The target is a DUF302 domain-containing protein from Gammaproteobacteria.

Target sequence: MYEFNLTLDLPFEQALEKVREALMSEHLGIVSEVDVQAIFKAKMDKDIPPYRILGACNPKLADRVLSVEPNAGTLLPCNLVLRDAGDDKTVVSFMDPVAVLGLSESAEVRAVAEEARDKLQRVVAGLGG

Starting nanobody, numbered sequentially along the chain: QVQLQESGGGLVQAGGSLRLSCAASERLNDRGYMGWFRQAPGREREFLAQILWSSGSAYYAESVKDRTTISRDNAKNTVYLEMNNLNADDTGIYFCAAWQISDGPTSEIKFYWGQGTQVTVSS

Every structure and outcome here is a computed view of the interface, and none has been measured in a laboratory.

Problem: The starting nanobody, our first template, has no reliable placement on the target, so its CDR3 residue E108 has no known partners. What does E108T do?

Solution: The edit is expected to hurt. The mutant's placement is also uncertain, so no contacts explain the result. The template stays.

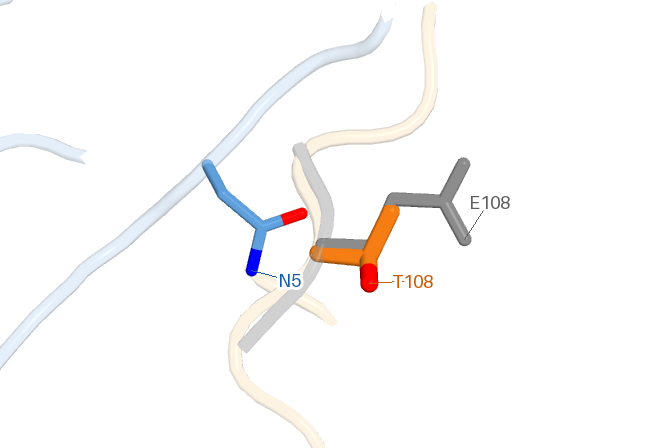
Binder edit E108T near target N5, with the old side chain in gray, the new one in orange and target residues in blue. These views use one predicted model apiece and draw its polar contacts as dashes; the text counts only contacts that most of the models share.

Problem: T106 and S107, also in the binder's CDR3, have no established contacts either. How does a mutant with T106S and S107G fare?

Solution: The pair is predicted to strengthen binding, and both edits enter the template. S106 hydrogen-bonds to target N5, while the G107 backbone bonds to target E3 and to the backbone of N5. Glycine's flexibility may let the loop lie along this target strand, though neither edit can be credited alone.

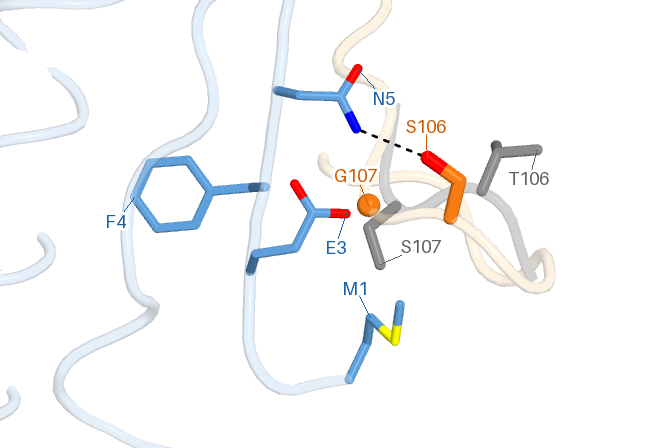
Binder edits T106S and S107G with target M1, E3, F4 and N5.

Problem: Binder S106 hydrogen-bonds to target N5. What follows from S106A?

Solution: Predicted binding weakens, and the nanobody no longer has a dependable placement. Alanine lacks serine's hydroxyl, which may help to position the loop at this stage. The template keeps S106.

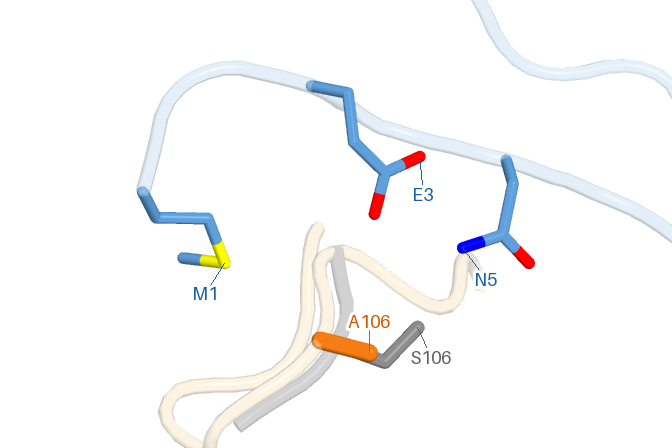
Binder edit S106A with target M1, E3 and N5.

Problem: F111, in the binder's CDR3, rests on the target helix at V124, A125 and G128. What happens with F111V?

Solution: Valine is expected to hurt, so F111 stays. The mutant's position is uncertain, but a short, branched side chain probably cannot cover the flat patch that the ring spans.

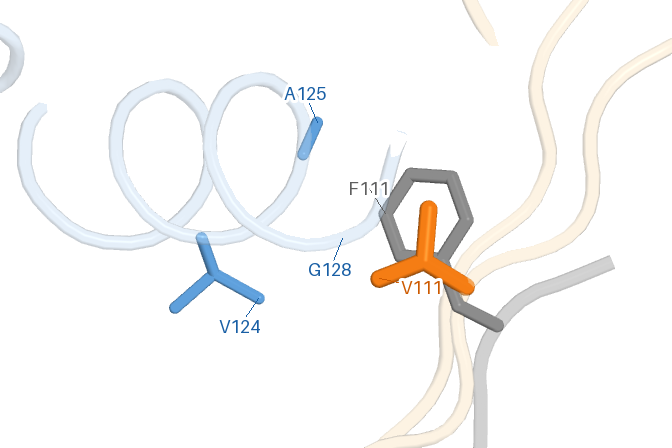
Binder edit F111V with target V124, A125 and G128.

Problem: In the binder's CDR2, Y59 lies against target R122. How does Y59M change things?

Solution: This edit is expected to help and is carried forward. M59 lies against target D118 and K119, and binder S57 gains a hydrogen bond to D118. A flexible methionine may let CDR2 settle closer to the helix than the rigid ring allows.

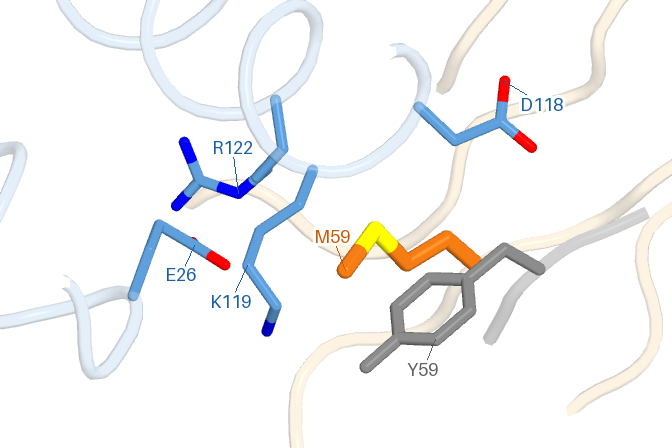
Binder edit Y59M with target E26, D118, K119 and R122.

Problem: Binder L52, also in CDR2, only grazes target D118. What is the effect of L52N?

Solution: Binding is predicted to strengthen greatly, and N52 joins the template. Its amide hydrogen-bonds to D118. The likely reason is that a carboxylate at an interface needs hydrogen-bond donors, which asparagine offers and the similarly sized leucine cannot.

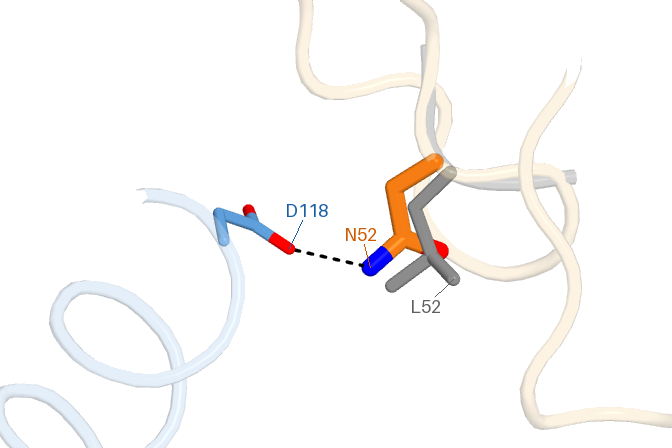
Binder edit L52N with target D118.

Problem: Binder G107 bonds through its backbone to target E3 and N5, while binder E108 just brushes N5. What do G107S and E108S do together?

Solution: They are predicted to weaken binding, and neither is kept. S107 still pairs with the N5 backbone, bonds to the E3 backbone and touches target M1, while S108 makes little contact. These contacts do not explain the loss. The loop may prefer glycine, but either edit could be responsible.

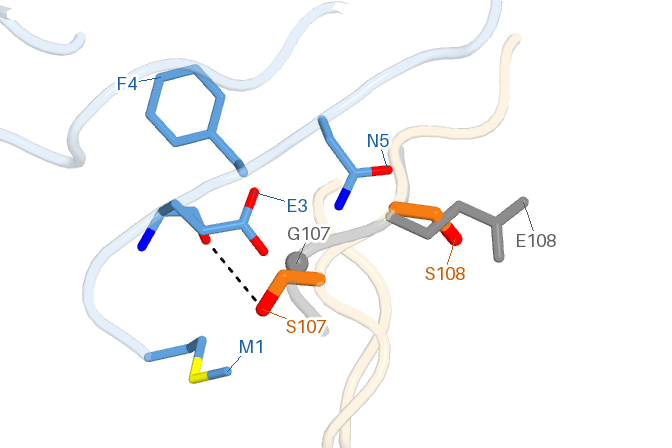
Binder edits G107S and E108S with target M1, E3, F4 and N5.

Problem: Binder S57 hydrogen-bonds to target D118. Where does S57T leave the design?

Solution: Predicted binding is about the same, and the template retains serine. T57 makes only glancing contact with D118. The lost bond seems dispensable, perhaps because other binder residues already serve that carboxylate.

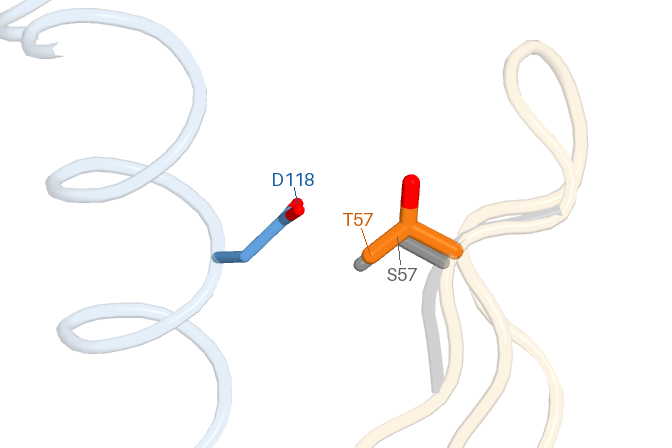
Binder edit S57T with target D118.

Problem: Binder E108 has slight contact with target N5. Its neighbor I109 nestles against target F4, N5 and V124 and pairs with the N5 backbone. What comes of E108N with I109F?

Solution: This combination is expected to hurt badly and is dropped. No reliable placement remains. A ring may be too bulky for the space isoleucine fills, although the edit at 108 could contribute.

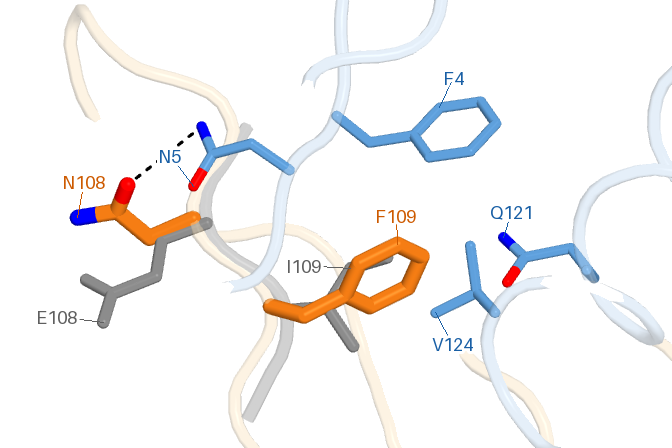
Binder edits E108N and I109F with target F4, N5, Q121 and V124.

Problem: Binder F111 covers target V124, A125 and G128. What about F111E?

Solution: Glutamate is predicted to weaken binding, leaving the template unchanged. E111 touches G128 and hydrogen-bonds to the backbone of target G129, but gives up V124 and A125. Binder F47 also loses A125. Together with the valine mutant, this suggests that the patch needs broad nonpolar cover, which one new hydrogen bond cannot replace.

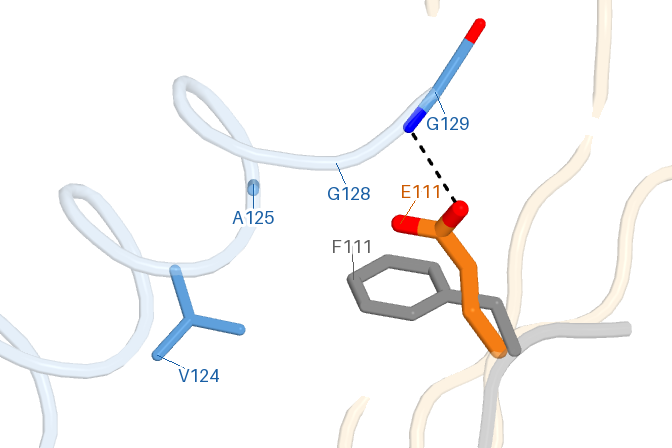
Binder edit F111E with target V124, A125, G128 and G129.

Problem: Y33, in the binder's CDR1, hydrogen-bonds to target D118 and leans on both D118 and Q121. How does Y33L fare?

Solution: A large loss of binding is predicted, so Y33 stays. L33 reaches only Q121. Binder Q50, N52 and S57 all lose their bonds to D118, although binder F111 picks up target L6. Tyrosine probably both donates a bond and holds the surrounding polar network in place.

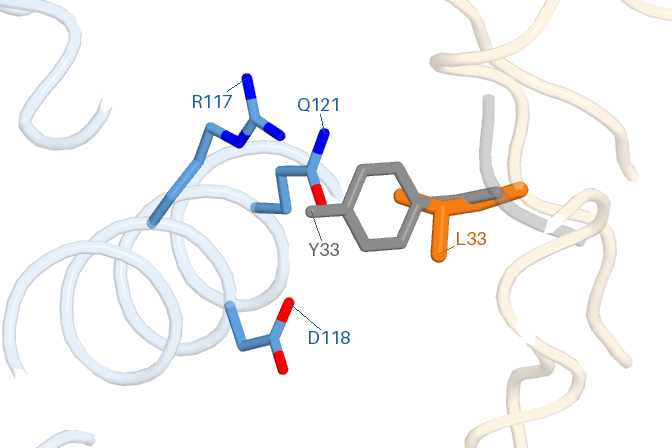
Binder edit Y33L with target R117, D118 and Q121.

Problem: In the current template, S106 only skims target M1, E3 and N5, and G107 makes its backbone bonds to E3 and N5. What happens with S106D and G107L?

Solution: The mutant is predicted to bind much more weakly and is set aside. The D106 backbone bonds to N5, and L107 lies against M1 and E3 while still pairing with N5. However, the bond from 107 to E3 is gone, and binder I109 no longer packs against N5. Added bulk may shift the loop, or the new acid may be unwelcome near E3.

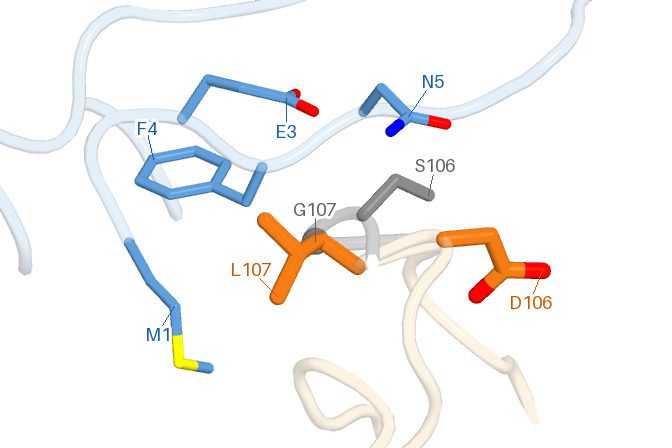
Binder edits S106D and G107L with target M1, E3, F4 and N5.

Problem: W99, in the binder's CDR3, hydrogen-bonds to target Q121 and sits on A125, while binder G107 bonds to target E3 and N5. What do W99F and G107D bring?

Solution: Together they are expected to hurt severely, and the template takes neither. F99 touches Q121 and A125 but lacks tryptophan's NH donor. D107 keeps the N5 pairing and touches target M1, E3 and F4, placing its negative charge near that of E3. Elsewhere, binder R31 forms a salt bridge with target D96 but nears the positive target R117. Binder F47 and F111 both leave A125, with F111 gaining target L6. The lost bond and the charge repulsion are both plausible causes.

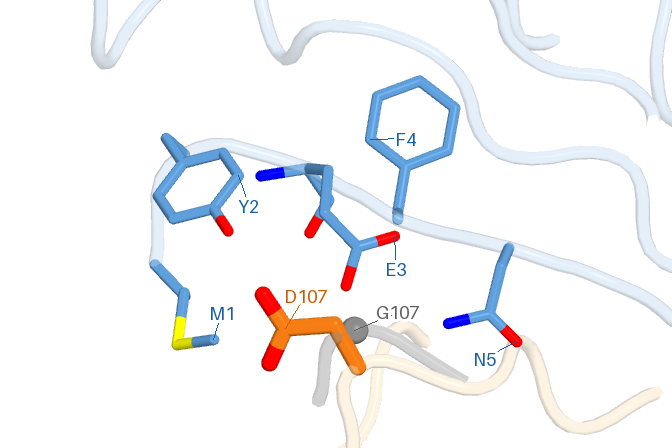
Binder edit G107D with target M1, Y2, E3, F4 and N5.

Problem: Q50, in the binder's CDR2, hydrogen-bonds to the backbone of target D118 and lies along R122. What does Q50E do?

Solution: The edit is predicted to weaken binding sharply, so Q50 remains. E50 still touches R122, but forms no salt bridge and loses the D118 bond. The backbone of binder Y60 gains a bond to R122, while binder F47 loses target A125. Glutamate cannot donate to a backbone carbonyl as glutamine can, and its charge probably sits poorly near D118.

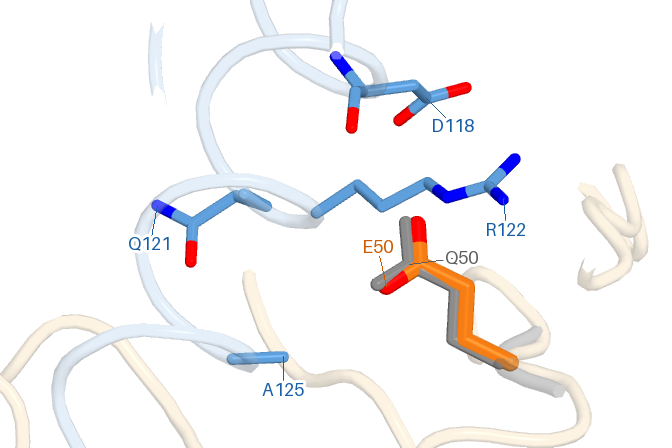
Binder edit Q50E with target D118, Q121, R122 and A125.

Problem: Binder S106 lightly touches target M1, E3 and N5, and binder I109 fits against target F4, N5 and V124. How do S106Y and I109S fare?

Solution: Predicted binding falls steeply, and both edits are discarded. Y106 adds no substantial contact. S109 keeps the backbone pairing and adds a bond to the N5 backbone, but the nonpolar packing disappears, and binder F47 leaves target A125. Losing isoleucine's bulk is a likely cause, though tyrosine may share the blame.

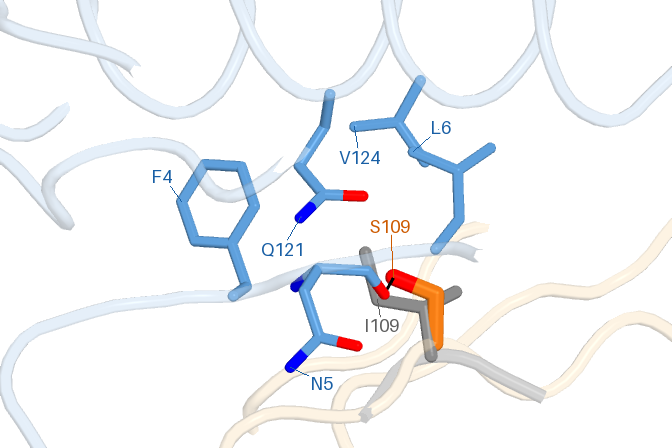
Binder edit I109S with target F4, N5, L6, Q121 and V124.

Problem: Binder I109 pairs with the target N5 backbone and packs against F4, N5 and V124. What is the effect of I109H?

Solution: Histidine is expected to hurt, and the template keeps isoleucine. H109 retains the pairing, touches target F4, Q121 and V124, and adds hydrogen bonds to Q121 and the N5 backbone. Binder F111 trades target A125 for L6. Despite the extra bonds, a polar ring seems to suit this nonpolar space less well than an aliphatic side chain.

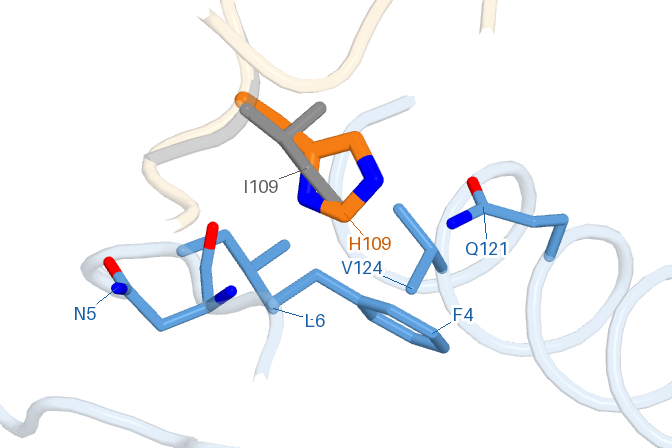
Binder edit I109H with target F4, N5, L6, Q121 and V124.

The best design carries L52N, Y59M, T106S and S107G. It is predicted to bind far better than the starting nanobody, and its interface is modelled with confidence.

Final sequence: QVQLQESGGGLVQAGGSLRLSCAASERLNDRGYMGWFRQAPGREREFLAQINWSSGSAMYAESVKDRTTISRDNAKNTVYLEMNNLNADDTGIYFCAAWQISDGPSGEIKFYWGQGTQVTVSS

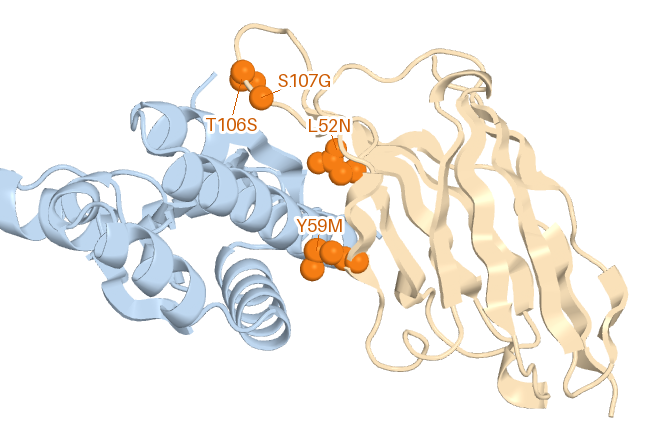
The whole final complex, with the target in pale blue, the binder in pale orange and the side chains that differ from the start as orange spheres.

The predictions favor a binder that surrounds target D118 with neutral hydrogen-bond donors. Binder Y33 and N52 matter greatly, as does Q50 at the D118 backbone, while S57 tolerates threonine. Beside them, flexible M59 suits target D118, K119 and R122.

Farther along that helix, the predictions favor broad nonpolar side chains, especially binder F111 over target V124, A125 and G128. Binder W99 bonds to target Q121, and framework residues F37, F47 and W113 add cover, though their separate contributions are untested.

At the target's E3 to N5 strand, the favored CDR3 pairs backbone to backbone, with a small S106, a glycine at 107 and an aliphatic I109 against target F4 and V124. The predictions argue against acids near target D118 or E3, against side chains at binder position 107 (seen only in paired edits), and against trading nonpolar packing at 109 or 111 for extra hydrogen bonds.